# Mutating a nanobody against a bacterial cyclic nucleotide-binding domain-containing protein

The target, a bacterial cyclic nucleotide-binding domain-containing protein: MRYLSHAVLHAGQVYRQSLVAIVDGKVEVSRFDREEHSTVFVSGLVAVVADNRVTNVNIGQLDRIVKTAPLVETAILRAMRYMKGRSLFVNAGDVPRLIVLQR

The starting nanobody, numbered sequentially rather than by an antibody scheme: QVQLVESGGGLVQAGGSLRLSCAASGYTDNINSYGWYRQAPGKERELVAGIAAGDDDTYYADSVKGRFTISRDNAKNTVYLQMNSLKPEDTAVYYCAALVVGRRPTLYWGQGTQVTVSS

The predicted pose of the binder on its target:
């Protein structure tokens, strides 16, 4: 399943209008350049986190950050800052997970 | 669980219009977005249009931009696809889908409605 999102937060980068998937345990991010099967439109941000390190508190805080931000760009900035500060981005050896952060 | 029921398909001549409806029921409060998909014979199912459940954010495939309009009526838990300027290439089974997000995103499907566009 490939998720189409206005913003994918992965590995310290923001990918705009991008497709994201986990394929064979690896994160694949690409710009959308044609319709593909198994694509799902997502409302909100898609954050790529290390599932082996993320906590329910982290997820709750990310959700609150995104829901309370006055603008989508503020939500992206604050979510990226939080993920960096809590070391939530995927590194080598981590198990990746996609989280939908809905405004 | 979310249940989706499509209606409004049929036979139409090229250049004509149809309006598809998708009625959602069940646990609809957690729906993130809706999508209309289509599958032509011998092809894979493709996303045609999407709409956010909570705002006016939408997506359209390039092949339908300017001809199709997705909309919703939250009071009725219903999503619509207005299809104008139909072409034979639009012939397919059209499916409604709803994305429910939580710890694992889940996609729920309707049973589909046939749209046939004749020359």
């Amino acid at each position: 399943m490939r998720y189409l999102s206005h913003a994918v937060l992965h590995a310290g980068q923001v990918y705009r209008q991008s497709l994201v998937a986990i394929v064979d345990g690896k994160v694949e991010v690409s710009r959308f350049d044609r319709e593909e099967h198994s694509t799902v439109f997502v409302s909100g941000l898609v954050a790529v986190v290390a599932d082996n390190r993320v906590t329910n508190v982290n997820i709750g805080q990310l959700d609150r950050i995104v829901k309370t931000a006055p603008l989508v760009e503020t939500a992206i900035l604050r979510a990226m800052r939080y993920m960096k500060g809590r070391s939530l981005f995927v590194n080598a050896g981590d198990v990746p997970r996609l989280i939908v952060l809905q405004r | 669980q979310v249940q989706l029921v499509e209606s409004g398909g049929g036979l139409v001549q090229a250049g004509g219009s149809l309006r598809l409806s998708c009625a959602a029921s069940g646990y609809t409060d957690n729906i993130n977005s809706y999508g209309w998909y289509r599958q032509a014979p011998g092809k894979e199912r493709e996303l045609v249009a999407g709409i956010a459940a909570g705002d006016d954010d939408t997506y359209y495939a390039d092949s339908v931009k300017g001809r199709f309009t997705i909309s919703r009526d939250n009071a009725k838990n219903t999503v619509y696809l207005q299809m104008n300027s139909l072409k034979p290439e639009d012939t397919a089974v059209y499916y409604c889908a709803a994305l429910v997000v939580g710890r694992r995103p889940t996609l729920y499907w309707g049973q589909g409605t046939q749209v046939t566009v004749s020359s």

All structures and binding outcomes here are computational predictions, with no assay behind them.

## Round 1: N32T, T58A and P105N

In the starting binder, Asn32 of CDR1 hydrogen-bonded to the target's Ser43 backbone and to Gln102. Thr58 of CDR2 grazed target Phe41, and Pro105 of CDR3 rested on target Tyr3. Mutating all three was predicted to be very harmful, and no reliable pose emerged. Lost hydrogen bonds or lost nonpolar packing could have been responsible, but the mutations could not be judged separately.

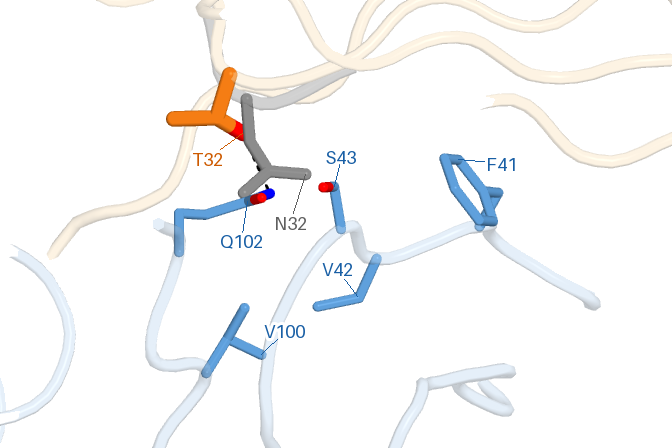
N32T near target Ser43 and Gln102, with the old side chain gray, the new one orange and target residues blue. The close-ups each come from a single predicted structure, whose polar contacts are dashed; the text follows the consensus of the predictions, so the two can differ.

## Round 2: A52N, Y59H and L99I

The binder's Ala52 lay at the edge of target Phe41 and Ser43. Its Tyr59 packed against target Leu4, Phe32 and Phe41 and hydrogen-bonded to Glu35, while its Leu99 covered target Val40 and Val42. The variant ranked far lower than the parent, the best design so far, and could not be placed with confidence. Reshaping two hydrophobic contacts at once may have cost too much, although the larger Asn52 was also a suspect.

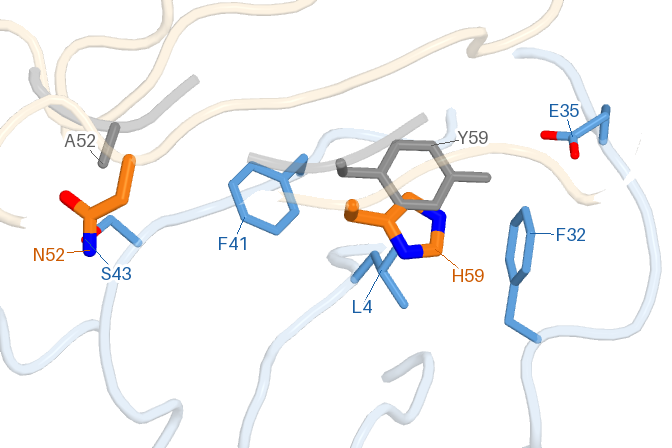
Y59H and A52N beside target Leu4, Phe32, Glu35, Phe41 and Ser43.

## Round 3: T58I

This time binder Thr58, in marginal contact with target Phe41, was mutated alone. The result was a better predicted binder and became the parent. Isoleucine made no more of Phe41 than threonine had. Elsewhere, binder Asp62 gained a salt bridge to target Arg34, and binder Arg104 approached the similarly charged target Arg97. Any benefit was probably indirect, perhaps a small adjustment in how CDR2 and the adjoining framework sat.

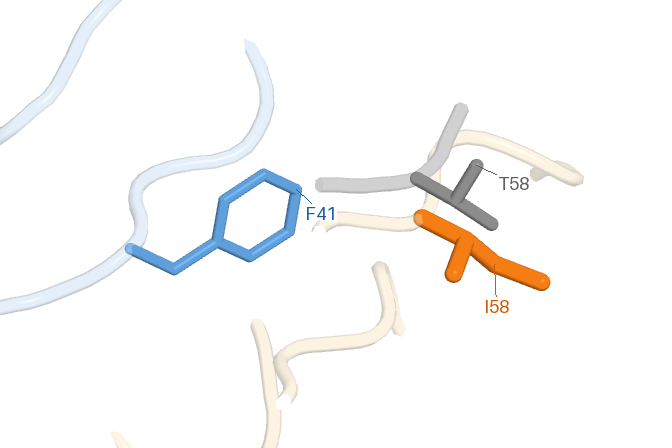
T58I next to target Phe41.

## Round 4: V101T, R104Y and P105L

All three mutations fell in the binder's CDR3. Val101 had touched target Val100, Arg104 had formed a salt bridge with target Asp51 while lying against Arg97, and Pro105 had contacted target Tyr3 and Val100. The combination was expected to reduce affinity sharply and gave no dependable complex. It removed a charge pair and put a hydroxyl into a nonpolar contact, either of which might have mattered.

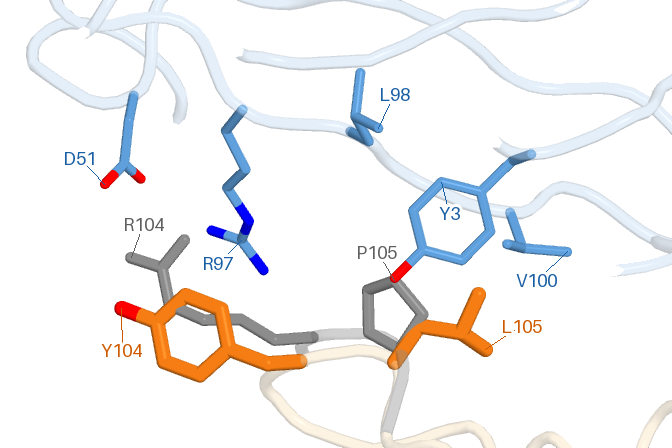
P105L and R104Y laid onto the parent's pose, with target Tyr3, Asp51, Arg97, Leu98 and Val100.

## Round 5: I58V

Binder Ile58, which only brushed target Phe41, was shortened by one carbon. The mutation was predicted to be neutral, so isoleucine stayed. Valine was just as peripheral, and binder Arg103 ceased packing on target Arg97 at no apparent cost. Either branched, nonpolar side chain seemed adequate here.

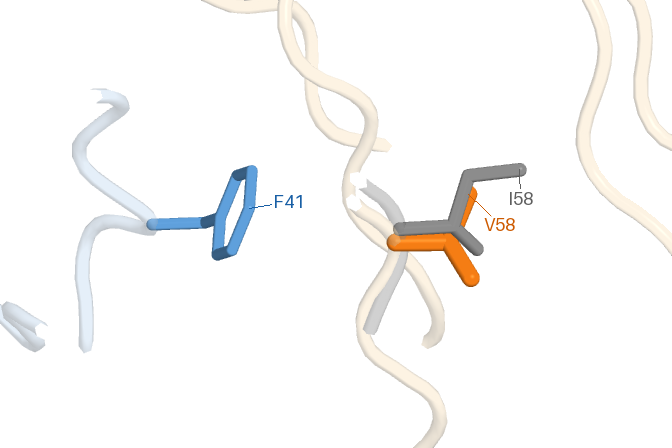
I58V alongside target Phe41.

## Round 6: P105E

Glutamate replaced binder Pro105, which had sat against target Tyr3 and Val100. This was predicted to be strongly deleterious. Glu105 still reached Val100 but lost Tyr3, and binder Arg103 gave up its hydrogen bond to target Asn56 and its backbone hydrogen bond to Arg97. A carboxylate is costly to strip of water, and this largely hydrophobic patch probably offered little in return.

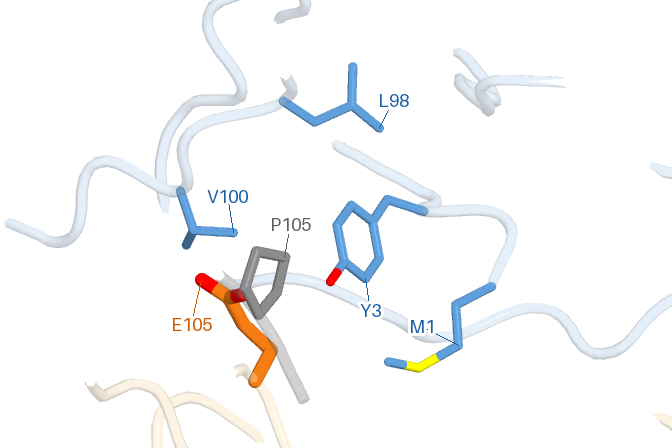
P105E among target Met1, Tyr3, Leu98 and Val100.

## Round 7: S33L, Y34N and P105Y

In CDR1, binder Ser33 lay against target Phe41 and hydrogen-bonded to its backbone, while binder Tyr34 scarcely reached that residue. Binder Pro105 met target Tyr3 and Val100. The triple mutant was a much poorer predicted binder, with no trustworthy pose. Leucine could not supply the serine's side-chain hydrogen bond, a plausible cause, though either accompanying mutation may have contributed.

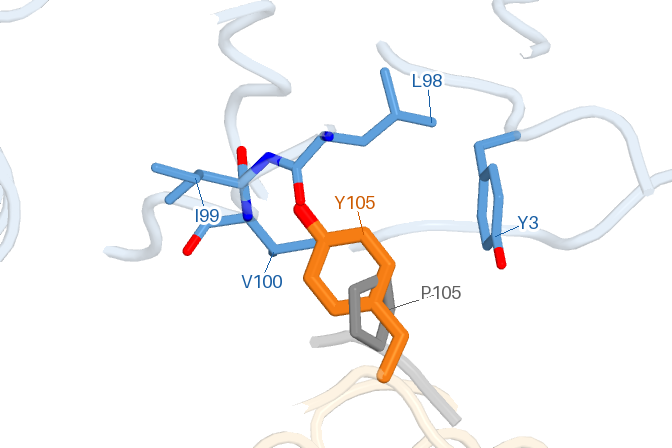
P105Y superposed on the parent's pose, near target Tyr3, Leu98 and Val100.

## Round 8: L99Q

Leu99 in the binder's CDR3, which packed on target Val40 and Val42, became glutamine. On its own, this was predicted to be severely harmful, leaving the binding mode unresolved. Glutamine is similar in size to leucine, but its amide needs hydrogen-bond partners that valine side chains cannot provide. The position most likely depended on hydrophobic packing.

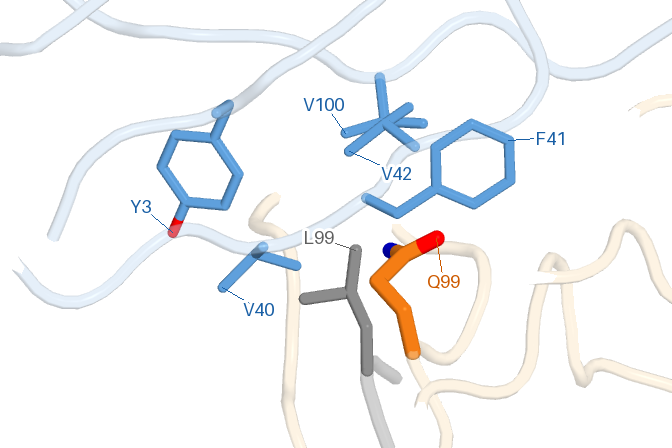
L99Q facing target Val40 and Val42.

## Round 9: A52G, D55S and P105L

In the binder's CDR2, Ala52 skirted target Phe41 and Ser43, and Asp55 hardly touched Ser43. In CDR3, Pro105 lay on target Tyr3 and Val100. The three mutations together were expected to enhance affinity, and all were carried forward.

Leu105 added target Leu98 to the proline's contacts, Ser55 hydrogen-bonded to target Ser43, and Gly52 remained marginal. Binder Asp57 traded its contact with target His6 for a hydrogen bond to Ser43, while binder Arg103 lost its bond to target Asn56. Fuller hydrophobic packing and a better polar fit were both plausible, with no way to divide the credit. P105L had also appeared in round 4, so that loss probably involved its companions.

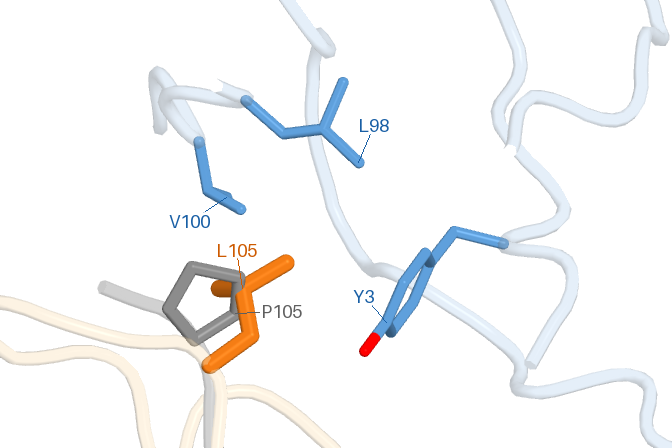
P105L with target Tyr3, Leu98 and Val100.

## Round 10: S33L, V101W and L107F

Three binder side chains were enlarged: Ser33, bonded to the target's Phe41 backbone; Val101, against target Val100; and Leu107, against target Met1 and Val40. The design ranked much lower, and its placement was uncertain. The added bulk may have crowded the interface. S33L had now featured in two large predicted losses, but never alone.

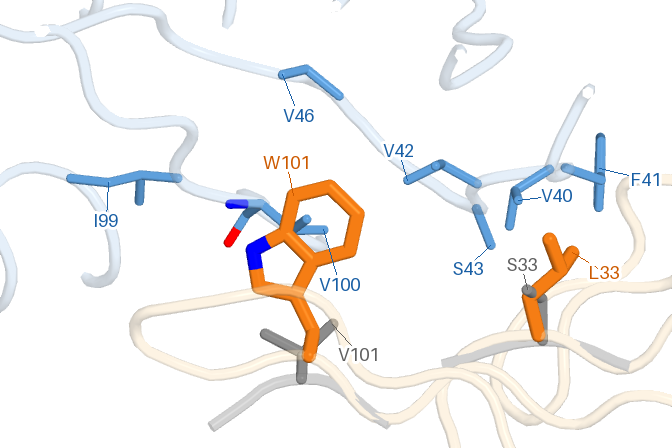
S33L and V101W overlaid on the parent's pose, with target Phe41, Val42, Ser43 and Val100.

## Round 11: R103D

This mutation reversed the charge of binder Arg103, by now only in faint contact with target Arg97. It was predicted to be harmless but no help, and was not kept. An acid near an arginine might look attractive, yet Asp103 formed no salt bridge and stayed at the fringe, probably too exposed for its charge to count.

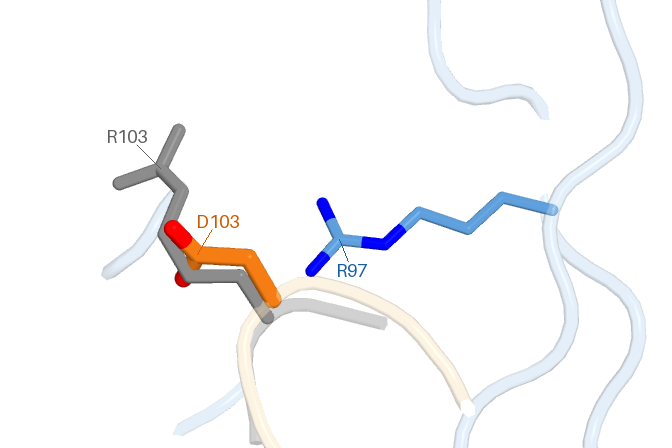
R103D near target Arg97.

## Round 12: L107P

Proline was put in place of binder Leu107, which had touched target Met1 and Val40. The variant ranked about level with the parent, which was retained. Pro107 held Val40 but not Met1. In the binder's framework, Tyr37 moved its hydrogen bond from the target's Thr39 backbone to that of Phe41 and packed on Val40. Binder Leu47 gained contact with Phe41 as binder Asp57 lost it. Either Met1 mattered little or these adjustments compensated.

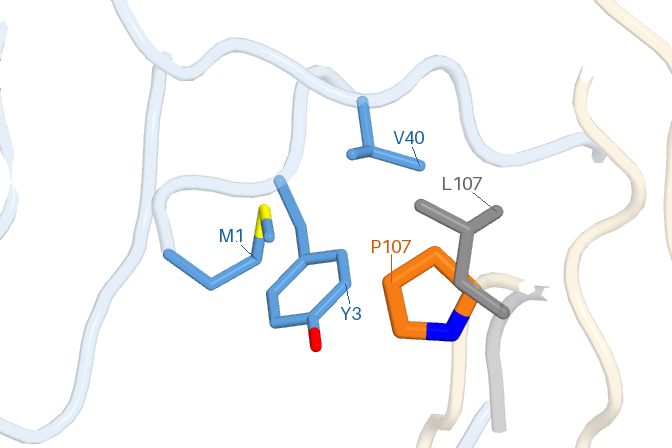
L107P beside target Met1, Tyr3 and Val40.

## Round 13: S33F, G50M and R104H

Binder Ser33 still hydrogen-bonded to the target's Phe41 backbone, binder Gly50 lay just within reach of Phe41, and binder Arg104 no longer had a consistent partner. The set was predicted to be highly deleterious and yielded no convincing pose. Two small residues near Phe41 had become large ones, so crowding and a lost hydrogen bond seemed likely, though no mutation was isolated.

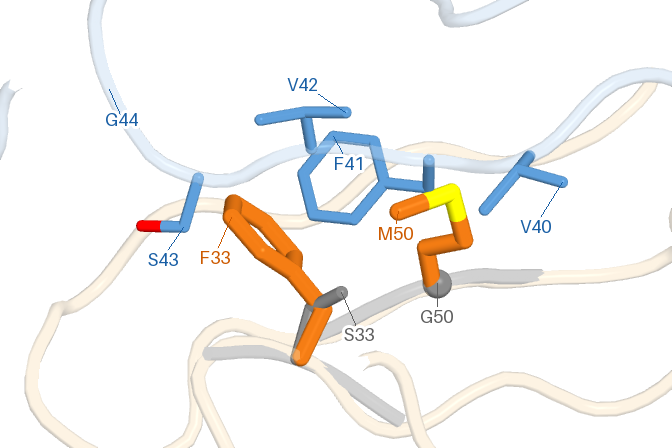
S33F and G50M placed on the parent's pose, along target Val40 to Gly44.

## Round 14: L105F

Binder Leu105, nestled against target Tyr3, Leu98 and Val100, was exchanged for phenylalanine. Predicted affinity was essentially unchanged, and leucine remained. The ring contacted the same residues, suggesting that the patch had room for an aromatic side chain but gained nothing from its extra size.

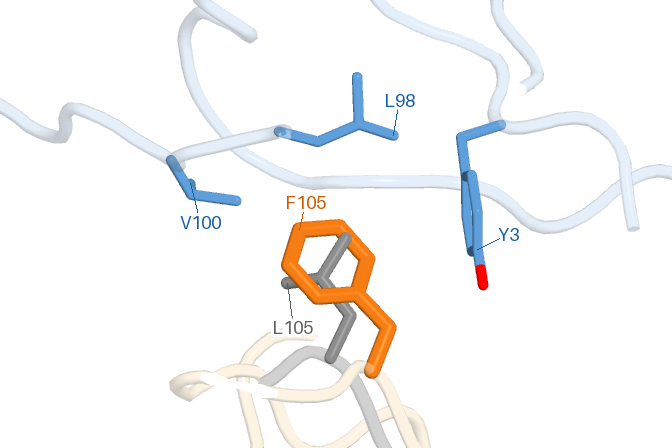
L105F against target Tyr3, Leu98 and Val100.

## Round 15: I51Y

Ile51 in the binder's CDR2 had only a glancing contact with target Phe41. Tyrosine here made a far poorer predicted binder, for which no pose could be trusted. The target contacts did not explain this. In nanobodies this isoleucine usually points into the domain's core, so tyrosine may have disturbed the support for CDR2.

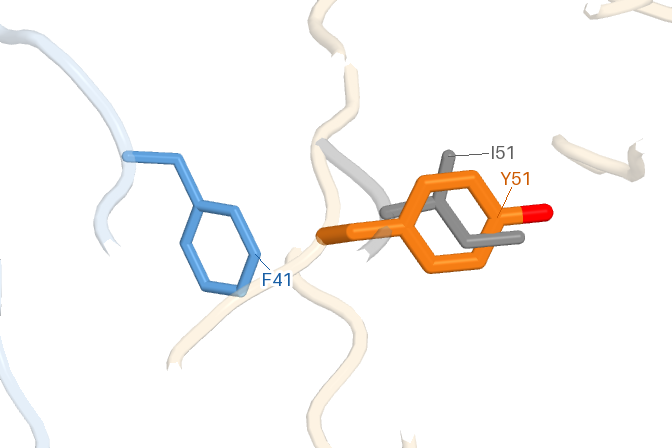
I51Y mapped onto the parent's pose, near target Phe41.

## Round 16: N32M

Binder Asn32 packed on target Ser43 and hydrogen-bonded to its backbone and to target Gln102. Substituting methionine was expected to reduce affinity greatly, and the complex became ill-defined. Methionine has no amide to reproduce those bonds, which probably mattered here. Threonine in round 1, though polar, may likewise have lacked the reach or geometry.

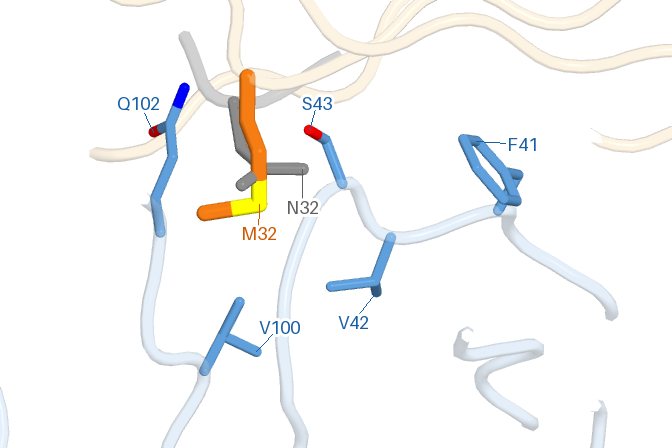
N32M close to target Ser43 and Gln102.

## Round 17: R103I

Binder Arg103, at the margin of target Arg97, was changed to isoleucine. This was predicted to be neutral and was not adopted. Ile103 was equally remote, although binder Asn32 picked up packing against target Gln102. With positive, negative and nonpolar residues all ranking alike, this side chain appeared to contribute little.

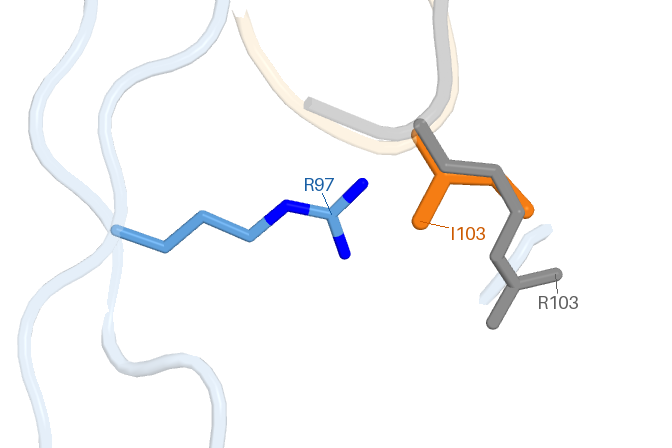
R103I in the vicinity of target Arg97.

## Round 18: S33T

A methyl group was added to binder Ser33, which lay on target Phe41 and hydrogen-bonded to its backbone. The mutation was predicted to be beneficial, giving a new parent. Thr33 preserved the bond and extended its packing to target Val42 and Ser43. Binder Asp57 also packed on Ser43, and binder Arg103 regained its backbone hydrogen bond to target Arg97. Threonine probably filled a small gap while keeping the hydroxyl that leucine and phenylalanine had lacked.

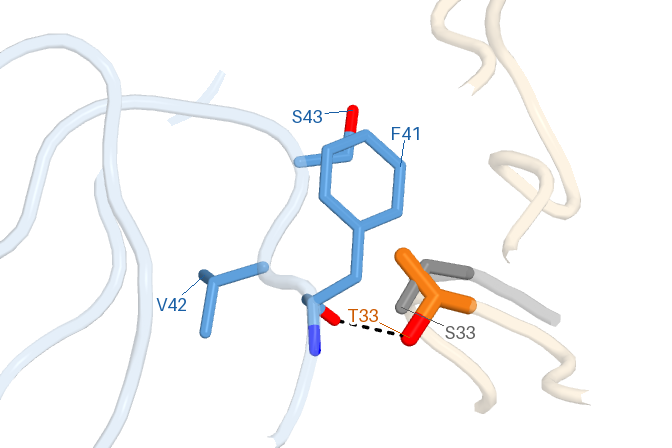
S33T beside target Phe41, Val42 and Ser43.

## Round 19: L105M

Methionine replaced binder Leu105 on the patch formed by target Tyr3, Leu98 and Val100. The variant ranked far below the parent. Met105 lost Leu98 and the pose shifted, with binder Thr33 coming away from target Val42 and Ser43, and binder Glu44 from target His37. Hydrophobicity alone was apparently not enough: the slender, flexible methionine may have braced CDR3 less well than leucine or phenylalanine.

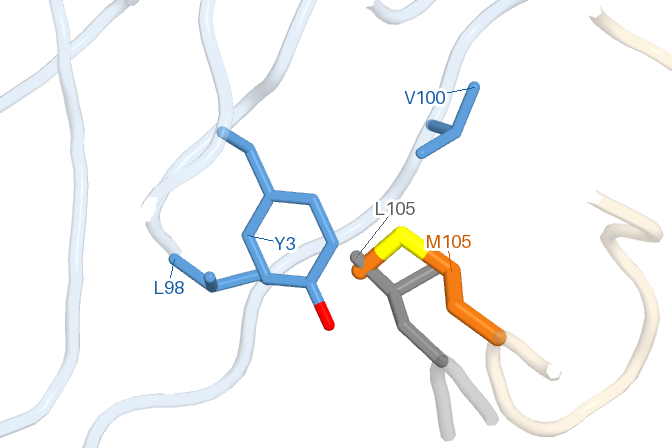
L105M with target Tyr3, Leu98 and Val100.

## The final design and what the target wants

The best design, from round 18, carried S33T, A52G, D55S, T58I and P105L: QVQLVESGGGLVQAGGSLRLSCAASGYTDNINTYGWYRQAPGKERELVAGIGAGSDDIYYADSVKGRFTISRDNAKNTVYLQMNSLKPEDTAVYYCAALVVGRRLTLYWGQGTQVTVSS

It ranked far higher than the starting nanobody, and its interface was predicted with confidence.

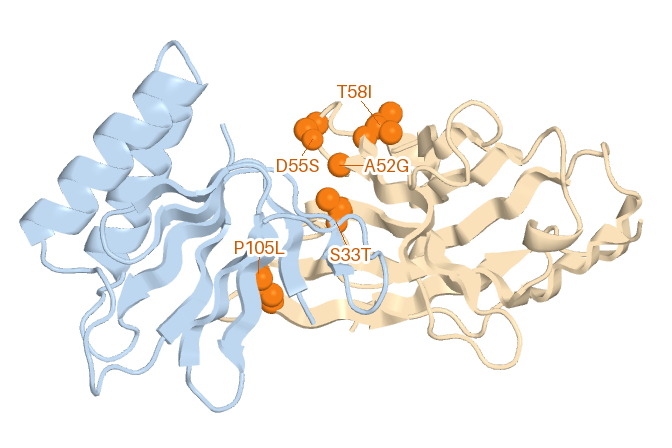
The final complex, with the target pale blue, the binder pale orange and side chains that differ from the start shown as orange spheres.

The predictions favored a close polar fit along the target's Phe41 to Ser43. That meant an amide at binder position 32 and a small hydroxyl-bearing residue at 33, preferably threonine. Binder Ser55 and Asp57 also hydrogen-bonded to Ser43, though neither was tested alone.

They favored well-shaped hydrophobic side chains in CDR3: leucine at 99 for target Val40 and Val42, and leucine or phenylalanine at 105 for target Tyr3, Leu98 and Val100. Binder Val101 and Tyr59 added packing, on target Val100 and on target Leu4, Phe32 and Phe41 respectively, but were only mutated in combinations. Isoleucine or valine suited binder position 58, apparently indirectly, with binder Asp62 pairing with target Arg34 nearby. Position 103 was permissive, and 107 accepted proline.

The clearest mutations to avoid, each predicted to be very harmful alone, were N32M, I51Y, L99Q, P105E and L105M. Bulky residues at binder position 33 were also suspect, although they were only tried alongside other mutations.